The target is the twitching motility protein PilT from Bacillota, possibly a single domain of it.

Target sequence: MIQYILGAKGAGKTKWLIDHANEDLHGGNGNIAFVEVDDDHIFSLDYNVRLINATEYGLENLDQFYGFLCGMLAMDYDLEKIYVDGIYKVLDLSVEDLETLRERLEALDIENREIYINVDYVESEIPDALKEYAQEVSLEA

Starting nanobody, numbered sequentially rather than by an antibody scheme: QVQLQESGGGLVQAGGSLRLSCAVSGILARDYDMYWYRQAPGKQRELVAIIKRNGKLMYADSAKGRFTISRDNTKNTVYLQMDNLKPEDTAVYYCNAQRGLAMYWGQGTQVTVSS

Here is the predicted structure of the unmutated complex.
């Protein structure tokens, strides 16, 4: 299952990802990875969350990002959830790219695995076909 | 086989100092981000300090100005110098190595700070 986390800059997308990653571990939900781009979250995440800085891997386009996600899933059979924060800061991902990424990830048959990716779009900026794979967040928790 | 072995813990008076060591085997400490965590009774394990592969140092607010993480690559050992210790620093201290999805833990060393 893939979900895009939408919202304006400052709407709470990063907080949403951090809170859910930490909550999953408190609920005993298994192996969680958190992908970041800026070393900002290491003190906010539970010690059991595997924190990975994507900038170390030379990602320059959608295909490389897709391959990066595939590599994570292939190397750790027990990895249940991936949270991706801020990839849009290092990759220029169009709406068409988001549609392509969603289709490719679903074709992998990733049953019982969840991928959450925040993106710098609001709901009005995405096509209706993507809306069932997206949710918009706000700081009014 | 990867092994992280902590040492240097013990009983110390408030205001005192301890130096913890993490002897690393099976990997090179310089190739990993190296962490110190601690866990007090009844509390969640919390991050204390990091020395990253590139030499960047990061500290929890509770450790800044009092604790210093360092690495000796010739001994393949990571240290945590703890100064001006307080009873609140009483915990089991754990060494941890991380790179990508790889994560290794030590068994921990007890630090007890008496008032």
């Amino acid at each position: 299952m893939i979900q895009y986390i939408l919202g304006a800059k400052g709407a709470g997308k990063t907080k949403w990802l951090i809170d859910h990653a930490n909550e999953d571990l408190h609920g005993g939900n298994g192996n969680i990875a958190f992908v970041e781009v800026d070393d900002d979250h290491i003190f906010s995440l539970d010690y059991n969350v595997r924190l990975i800085n994507a900038t170390e891997y030379g990602l320059e386009n959608l295909d490389q990002f897709y391959g990066f996600l595939c590599g994570m899933l292939a190397m750790d059979y027990d990895l249940e959830k991936i949270y991706v924060d801020g990839i849009y800061k290092v990759l220029d991902l169009s709406v068409e790219d988001l549609e392509t990424l969603r289709e490719r990830l679903e074709a992998l048959d990733i049953e019982n695995r969840e991928i959450y990716i925040n993106v710098d779009y609001v709901e009005s900026e995405i096509p209706d076909a993507l809306k069932e794979y997206a949710q918009e967040v706000s700081l009014e928790a | 086989q990867v092994q992280l072995q902590e040492s240097g813990g013990g009983l110390v008076q408030a205001g005192g100092s301890l130096r913890l060591s993490c002897a690393v085997s099976g990997i090179l400490a310089r190739d990993y981000d190296m962490y110190w965590y601690r866990q007090a009774p009844g509390k969640q394990r919390e991050l204390v300090a990091i020395i990253k592969r590139n030499g960047k140092l990061m500290y929890a607010d509770s450790a800044k100005g009092r604790f210093t993480i360092s690495r000796d690559n010739t001994k393949n050992t990571v240290y945590l110098q703890m100064d001006n210790l307080k009873p609140e620093d009483t915990a089991v201290y754990y060494c941890n190595a991380q790179r990508g999805l790889a994560m290794y833990w030590g068994q921990g060393t007890q630090v007890t700070v008496s008032s």

Every structure and effect on binding described here is a computed prediction, not a laboratory measurement.

## Trial 1: Y35T

The binder's Tyr35, in CDR1, rests against Ile42 in a target loop. Does Y35T help, hurt, or leave binding alone?

Prediction: It is about neutral. The shorter threonine makes no lasting contact, while binder Gln98 gains a hydrogen bond to the backbone of target Leu51. The ring seems dispensable, but the parent sequence stays.

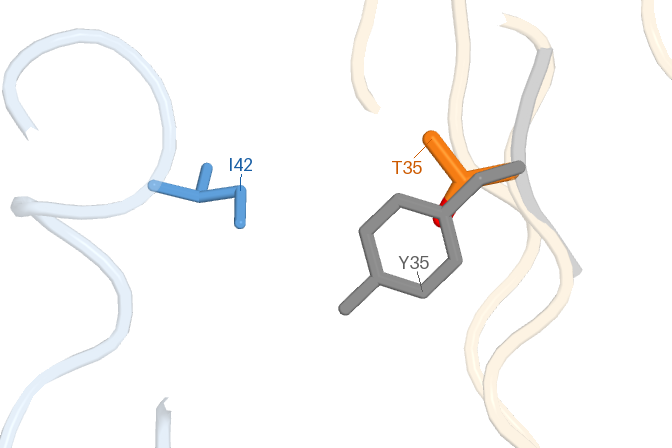
Y35T beside target Ile42, with the old side chain gray, the new one orange and target residues blue. Here and below, any dashes link polar atoms that lie close in one sampled model; the text counts only contacts that most of the models share.

## Trial 2: I50M + G100R

Binder Ile50, in CDR2, packs against target Ile42, and Gly100, in CDR3, grazes target Ile52 and Tyr57. Would I50M + G100R hurt the binder's grip?

Prediction: Yes, severely. No reliable bound structure emerges. Arginine's charge may suit these hydrophobic neighbors poorly, but either mutation could be responsible.

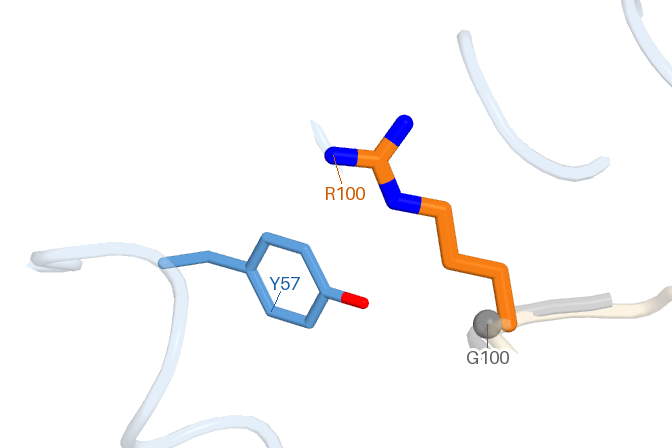
G100R near target Tyr57.

## Trial 3: G100D + L101E

Next to Gly100, the binder's Leu101 lies against target Arg50, Ile52 and Met72. Does G100D + L101E help or harm binding?

Prediction: It harms binding greatly. The binder cannot be placed with confidence. Burying carboxylates against a largely nonpolar surface is probably costly, even with target Arg50 nearby.

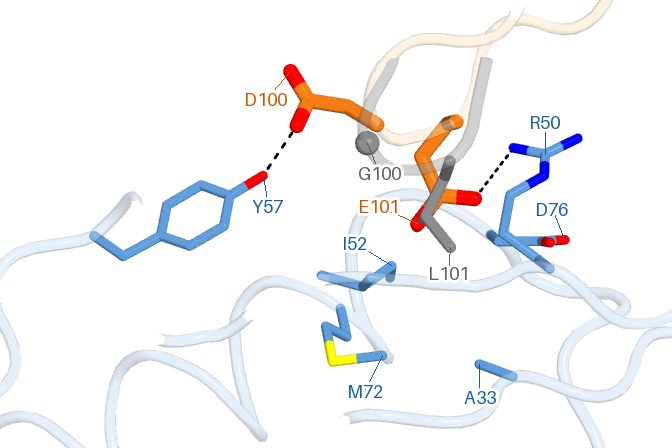
G100D + L101E among target Arg50, Ile52, Tyr57, Met72 and Asp76.

## Trial 4: R53N + Y59W

In CDR2, Arg53 forms a salt bridge with target Glu56, and Tyr59 only brushes target Phe43. Does R53N + Y59W bind less or more avidly than the parent sequence?

Prediction: About equally avidly, so neither mutation is kept. Asn53 scarcely reaches Glu56, and Trp59 remains peripheral. The salt bridge may be worth little, as is common where water competes for the charges.

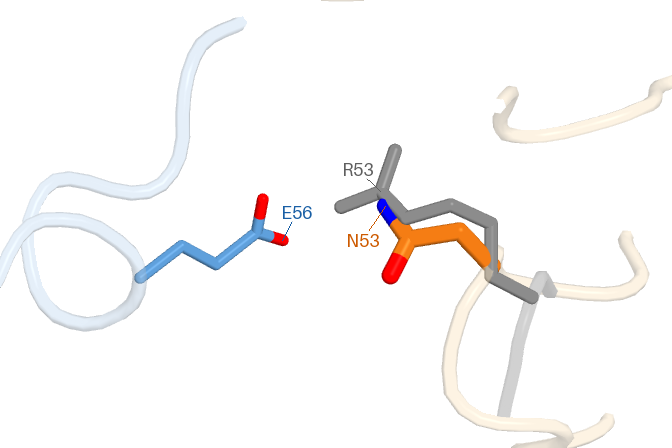
R53N beside target Glu56.

## Trial 5: Q98R + G100Y

In CDR3, Gln98 has no lasting target contact, and Gly100 just skims target Ile52 and Tyr57. How does Q98R + G100Y affect the favorability of binding?

Prediction: It goes up, and this variant becomes the parent sequence. Arg98 hydrogen-bonds to the backbone of target Tyr47 and Val49. Tyr100 packs against target Ile52, Tyr57, Phe68, Met72 and Met75, apparently filling a hydrophobic pocket that glycine left empty. Binder Leu101 also gains target Met75, and Met103 gains target Asn48. This trial alone cannot divide the credit.

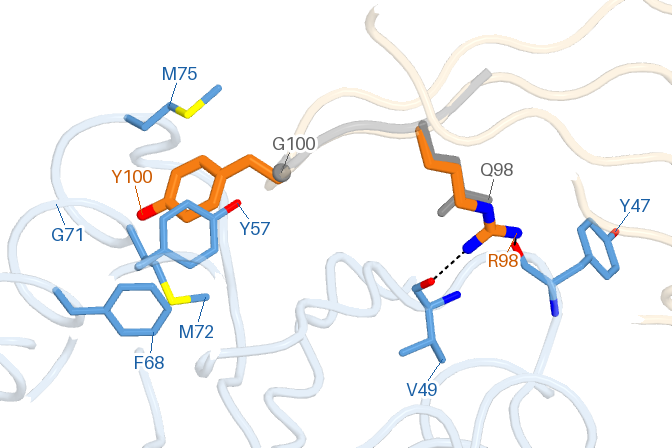
Q98R + G100Y with target Tyr47, Val49, Tyr57, Phe68, Met72 and Met75.

## Trial 6: Y100I

The binder's Tyr100 now sits between the target's Ile52 strand and nearby helices. Is Y100I a stronger binder than the parent sequence, or a weaker one?

Prediction: A weaker one. Isoleucine keeps target Tyr57 and Met75 but loses Ile52, Phe68 and Met72. Hydrophobicity alone seems insufficient without the ring's reach and breadth.

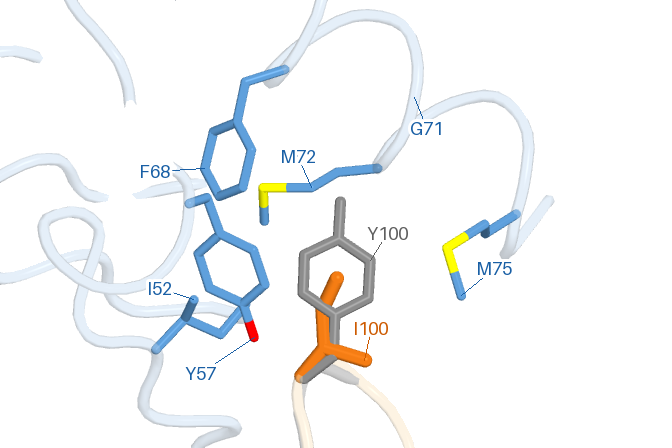
Y100I among target Ile52, Tyr57, Phe68, Met72 and Met75.

## Trial 7: I50P + Y59K

Binder Ile50 leans on target Ile42, and Tyr59 lies at the fringe of target Phe43. How does I50P + Y59K rate: helpful, harmful or neutral?

Prediction: Roughly neutral, and the parent sequence stands. Pro50 and Lys59 only graze Phe43, which framework Ala60 no longer packs against. This edge of the interface appears forgiving.

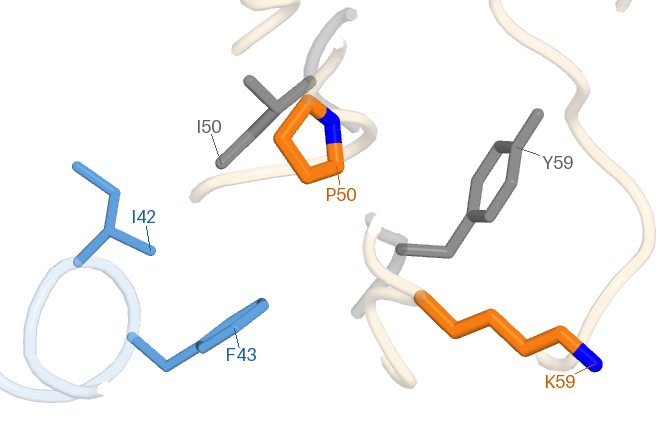
I50P + Y59K near target Ile42 and Phe43.

## Trial 8: M58N + R98N

Binder Met58, in CDR2, contacts target Asp39 and Phe43, while Arg98 bonds to the target backbone at Tyr47 and Val49. Would M58N + R98N loosen the binder's hold?

Prediction: Yes, by a wide margin. Asn58 keeps only Phe43, and Asn98 has no stable partner. Binder Leu101 loses its packing and backbone hydrogen bond with target Arg50, although Lys52 gains a salt bridge to target Glu56. Shortening both side chains may loosen two parts of the interface together.

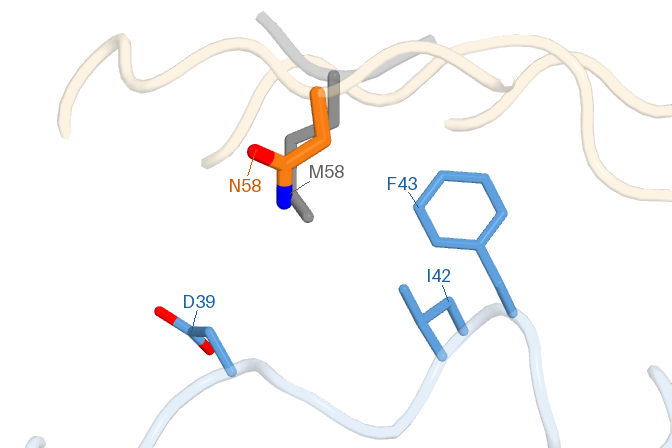
M58N with target Asp39, Ile42 and Phe43.

## Trial 9: M34I + M103F

Met34, in CDR1, makes no regular target contact, and Met103, in CDR3, rests on target Asn48 and Arg50. Is M34I + M103F a help or a harm?

Prediction: A harm. Ile34 stays off the target and Phe103 keeps the same partners, but binder Leu101 stops packing against Arg50. The rigid ring may disturb its neighbor, though an internal effect of Ile34 is also possible.

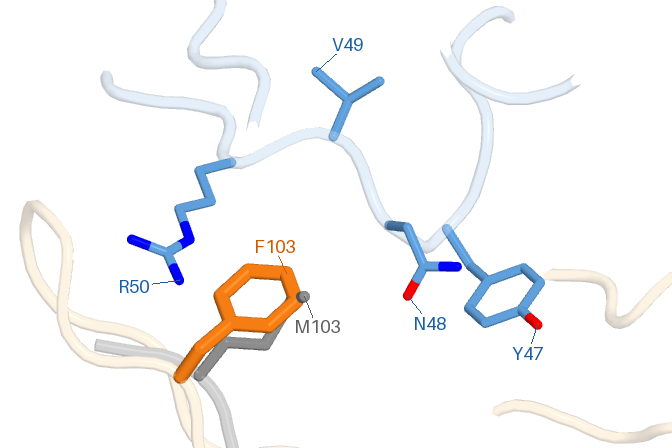
M103F beside target Tyr47, Asn48, Val49 and Arg50.

## Trial 10: R98N

Binder Arg98 reaches the backbone of target Tyr47 and Val49. Does R98N alone bind less or more avidly than the parent sequence?

Prediction: Less avidly. Asn98 merely brushes target Arg50 and Leu51, and is probably too short to make arginine's bonds. New contacts from binder Lys52, Tyr100 and Leu101 to target Glu56, Gly71 and Leu79, respectively, do not compensate. The loss is smaller than in trial 8, suggesting that M58N added to the damage there.

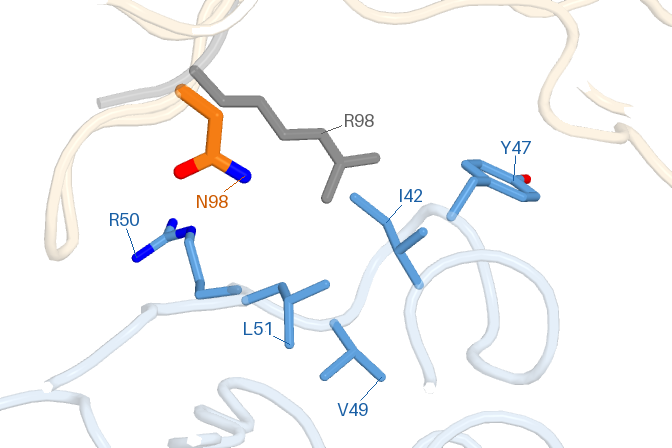
R98N near target Tyr47, Val49, Arg50 and Leu51.

## Trial 11: I50S + L101F

Binder Ile50 touches target Ile42. Leu101 makes a backbone hydrogen bond to target Arg50 and nestles against Arg50, Ile52, Met72 and Met75. What does I50S + L101F do to the favorability of binding?

Prediction: It drops sharply, leaving no trustworthy model of the complex. Since proline was tolerated at position 50, crowding by Phe101 is the likelier cause, but the pair cannot establish that.

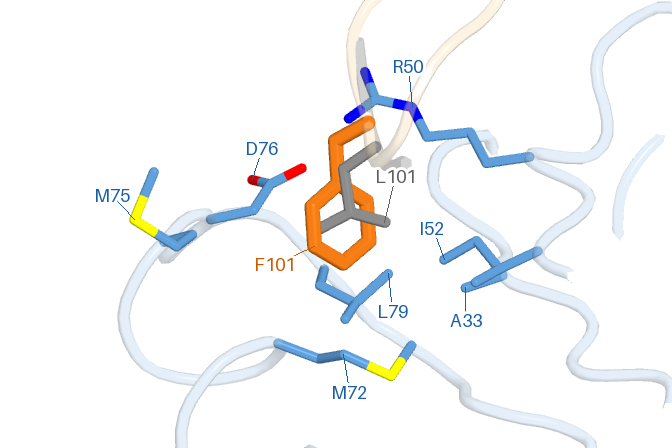
L101F among target Arg50, Ile52, Met72, Met75 and Leu79.

## Trial 12: D33N

The binder's Asp33, in CDR1, lies close to Glu56, another acid, on a target helix. Does D33N make a stronger binder or a weaker one?

Prediction: A stronger one, and it becomes the parent sequence. Asn33 hydrogen-bonds to Glu56, likely turning repulsion into attraction with almost no change in size. Binder Lys52 also forms a salt bridge to Glu56, and Tyr100 adds a backbone hydrogen bond to target Tyr57 and packing against Gly71. Binder Met58 loses target Phe43.

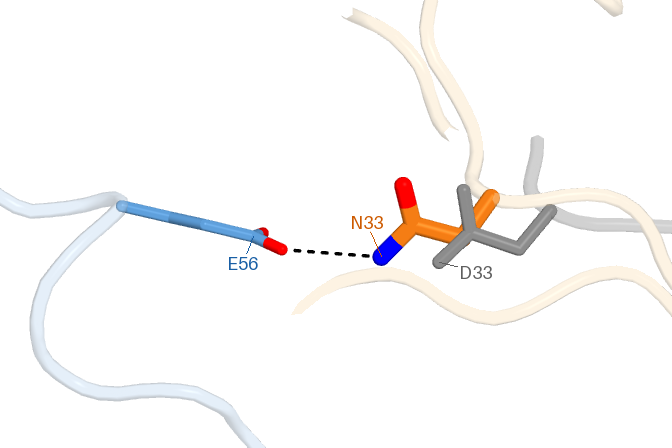
D33N beside target Glu56.

## Trial 13: Y100T + L101E

Binder Tyr100 fills its pocket and hydrogen-bonds to the backbone of target Phe68 and Met72. Leu101 packs alongside, against target Ile52, Met72, Met75 and Leu79. Is Y100T + L101E helpful, harmful or neutral?

Prediction: Very harmful. The modelling finds no dependable binding position. A small polar residue and an acid probably cannot replace the main hydrophobic contacts, though their separate costs are unknown.

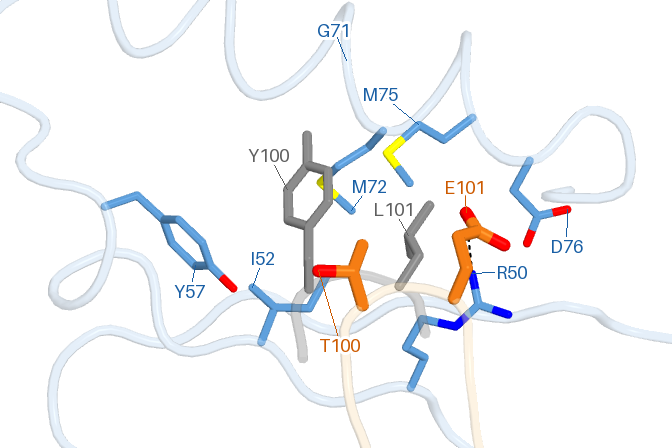
Y100T + L101E with target Arg50, Ile52, Tyr57, Met72, Met75 and Asp76.

## Trial 14: A29F + M58I

Ala29, in CDR1, has no steady partner on the target, and binder Met58 now packs only against target Asp39. Would A29F + M58I weaken the grip?

Prediction: No, it would improve it, and both mutations join the parent sequence. Ile58 contacts target Asp39 and Phe43, while Phe29 stays off the target. Binder Tyr35 loses target Ile42, and Arg98 loses its bond to target Tyr47. The branched isoleucine may fit Phe43 better, but an indirect contribution from Phe29 cannot be excluded.

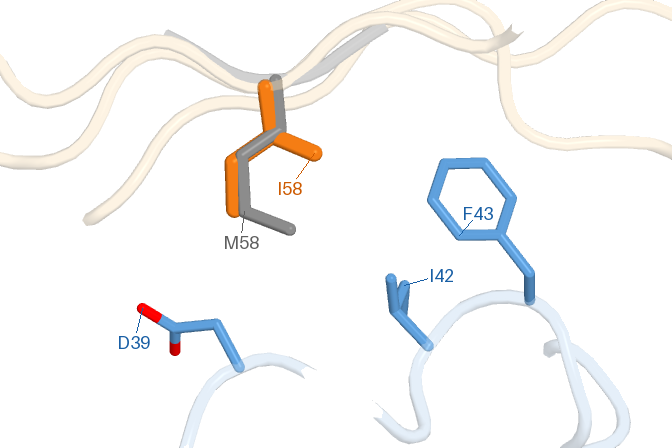
M58I with target Asp39, Ile42 and Phe43.

## Trial 15: N33K + Y59T

Binder Asn33 hydrogen-bonds to target Glu56, and Tyr59 skirts target Phe43. Does N33K + Y59T help or harm?

Prediction: It harms binding. Lys33 packs against Glu56 and forms a salt bridge, Thr59 remains marginal, and binder Arg98 regains target Tyr47. These contacts do not explain the decline, and neither mutation is tested alone.

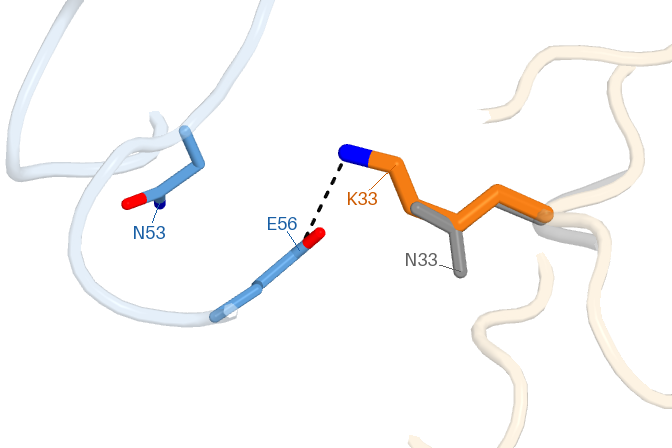
N33K near target Asn53 and Glu56.

## Trial 16: R98L + Y100G

Binder Arg98 bonds to the backbone of target Val49, and Tyr100 occupies the hydrophobic pocket. Is R98L + Y100G less or more avid than the parent sequence?

Prediction: Far less avid. Leu98 packs against target Leu51 but cannot make the side-chain hydrogen bond, and Gly100 only skims target Arg50, Ile52 and Tyr57. Binder Asn33 loses target Glu56, and Leu101 loses target Met75. The added leucine contact apparently cannot offset these losses.

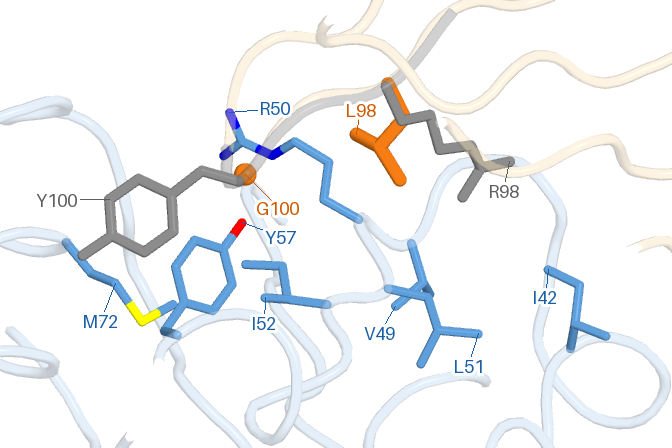
R98L + Y100G with target Val49, Arg50, Leu51, Ile52, Tyr57 and Met72.

## Trial 17: Y100G

The binder's Tyr100 spans target Ile52, Tyr57, Phe68, Gly71, Met72 and Met75. How does Y100G alone affect the favorability of binding?

Prediction: It falls steeply. Glycine hardly touches Ile52 and Tyr57. Binder Asn33, Leu101 and Met103 lose target Glu56, Met75 and Arg50, respectively, and regained contacts from Tyr35 and Arg98 bring no rescue. Tyr100 seems both to anchor the binder and to position its neighbors.

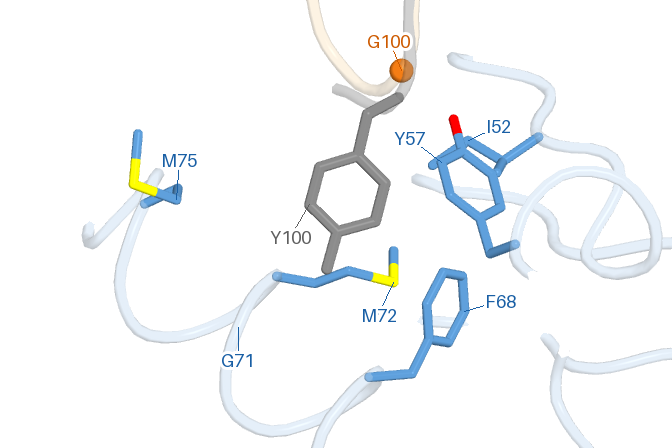
Y100G among target Ile52, Tyr57, Phe68, Gly71, Met72 and Met75.

## Trial 18: R98G + Y100G

Binder Arg98 holds the backbone of target Val49, beside the pocket containing Tyr100. Which describes R98G + Y100G better: stronger than the parent sequence, or weaker?

Prediction: Much weaker. Gly98 makes no lasting contact and Gly100 very little. Binder Arg99 gains a salt bridge to target Glu56, but Asn33, Ile58 and Leu101 lose target Glu56, Asp39 and Met75, respectively. Y100G alone already causes a large loss, so the share of R98G is unclear.

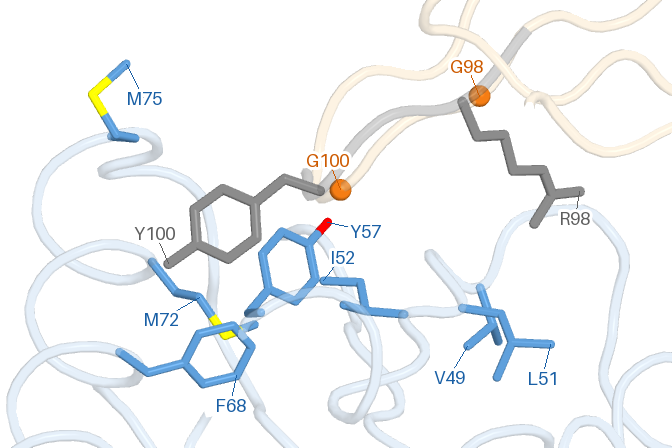
R98G + Y100G with target Val49, Leu51, Ile52, Tyr57, Phe68, Met72 and Met75.

## What the predictions favor

The best design comes from trial 14 and carries A29F + D33N + M58I + Q98R + G100Y. It is predicted to bind far better than the starting nanobody, with a confidently modelled interface.

Final sequence: QVQLQESGGGLVQAGGSLRLSCAVSGILFRDYNMYWYRQAPGKQRELVAIIKRNGKLIYADSAKGRFTISRDNTKNTVYLQMDNLKPEDTAVYYCNARRYLAMYWGQGTQVTVSS

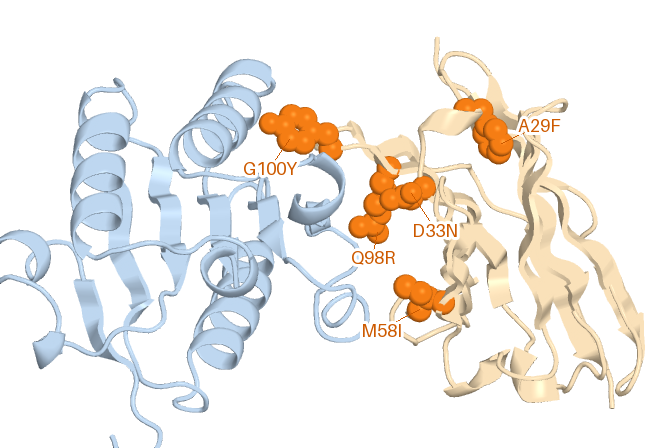
The final complex, with the target pale blue, the binder pale orange and the side chains that differ from the start as orange spheres.

Above all, the predictions favor a large aromatic residue at binder position 100. Tyrosine fills the pocket formed by target Ile52, Tyr57, Phe68, Gly71, Met72 and Met75, and also hydrogen-bonds to its backbone. Leu101 extends this hydrophobic packing, although its replacements are tested only in pairs. Around that core, the models favor a long hydrogen-bond donor, arginine, at 98 for the backbone of target Val49, and a neutral amide at 33 facing target Glu56.

On the target's loops, binder Leu47, Ile50, Ile58 and Ala60 cover Ile42 and Phe43, while framework Tyr37, Arg45 and Trp105 pack against Tyr47. Binder Lys52 and Lys56 pair with target Asp39, and Met103 rests on target Asn48 and Arg50. Positions 35, 50, 53 and 59 each tolerate some change.

The predictions argue against smaller residues at 100, asparagine at 98 and an acid at 33. Less certainly, because the evidence comes from pairs, they discourage charge at 100 or 101, phenylalanine at 101 or 103, and a short polar residue at 58. An extra salt bridge is no guarantee of better predicted binding.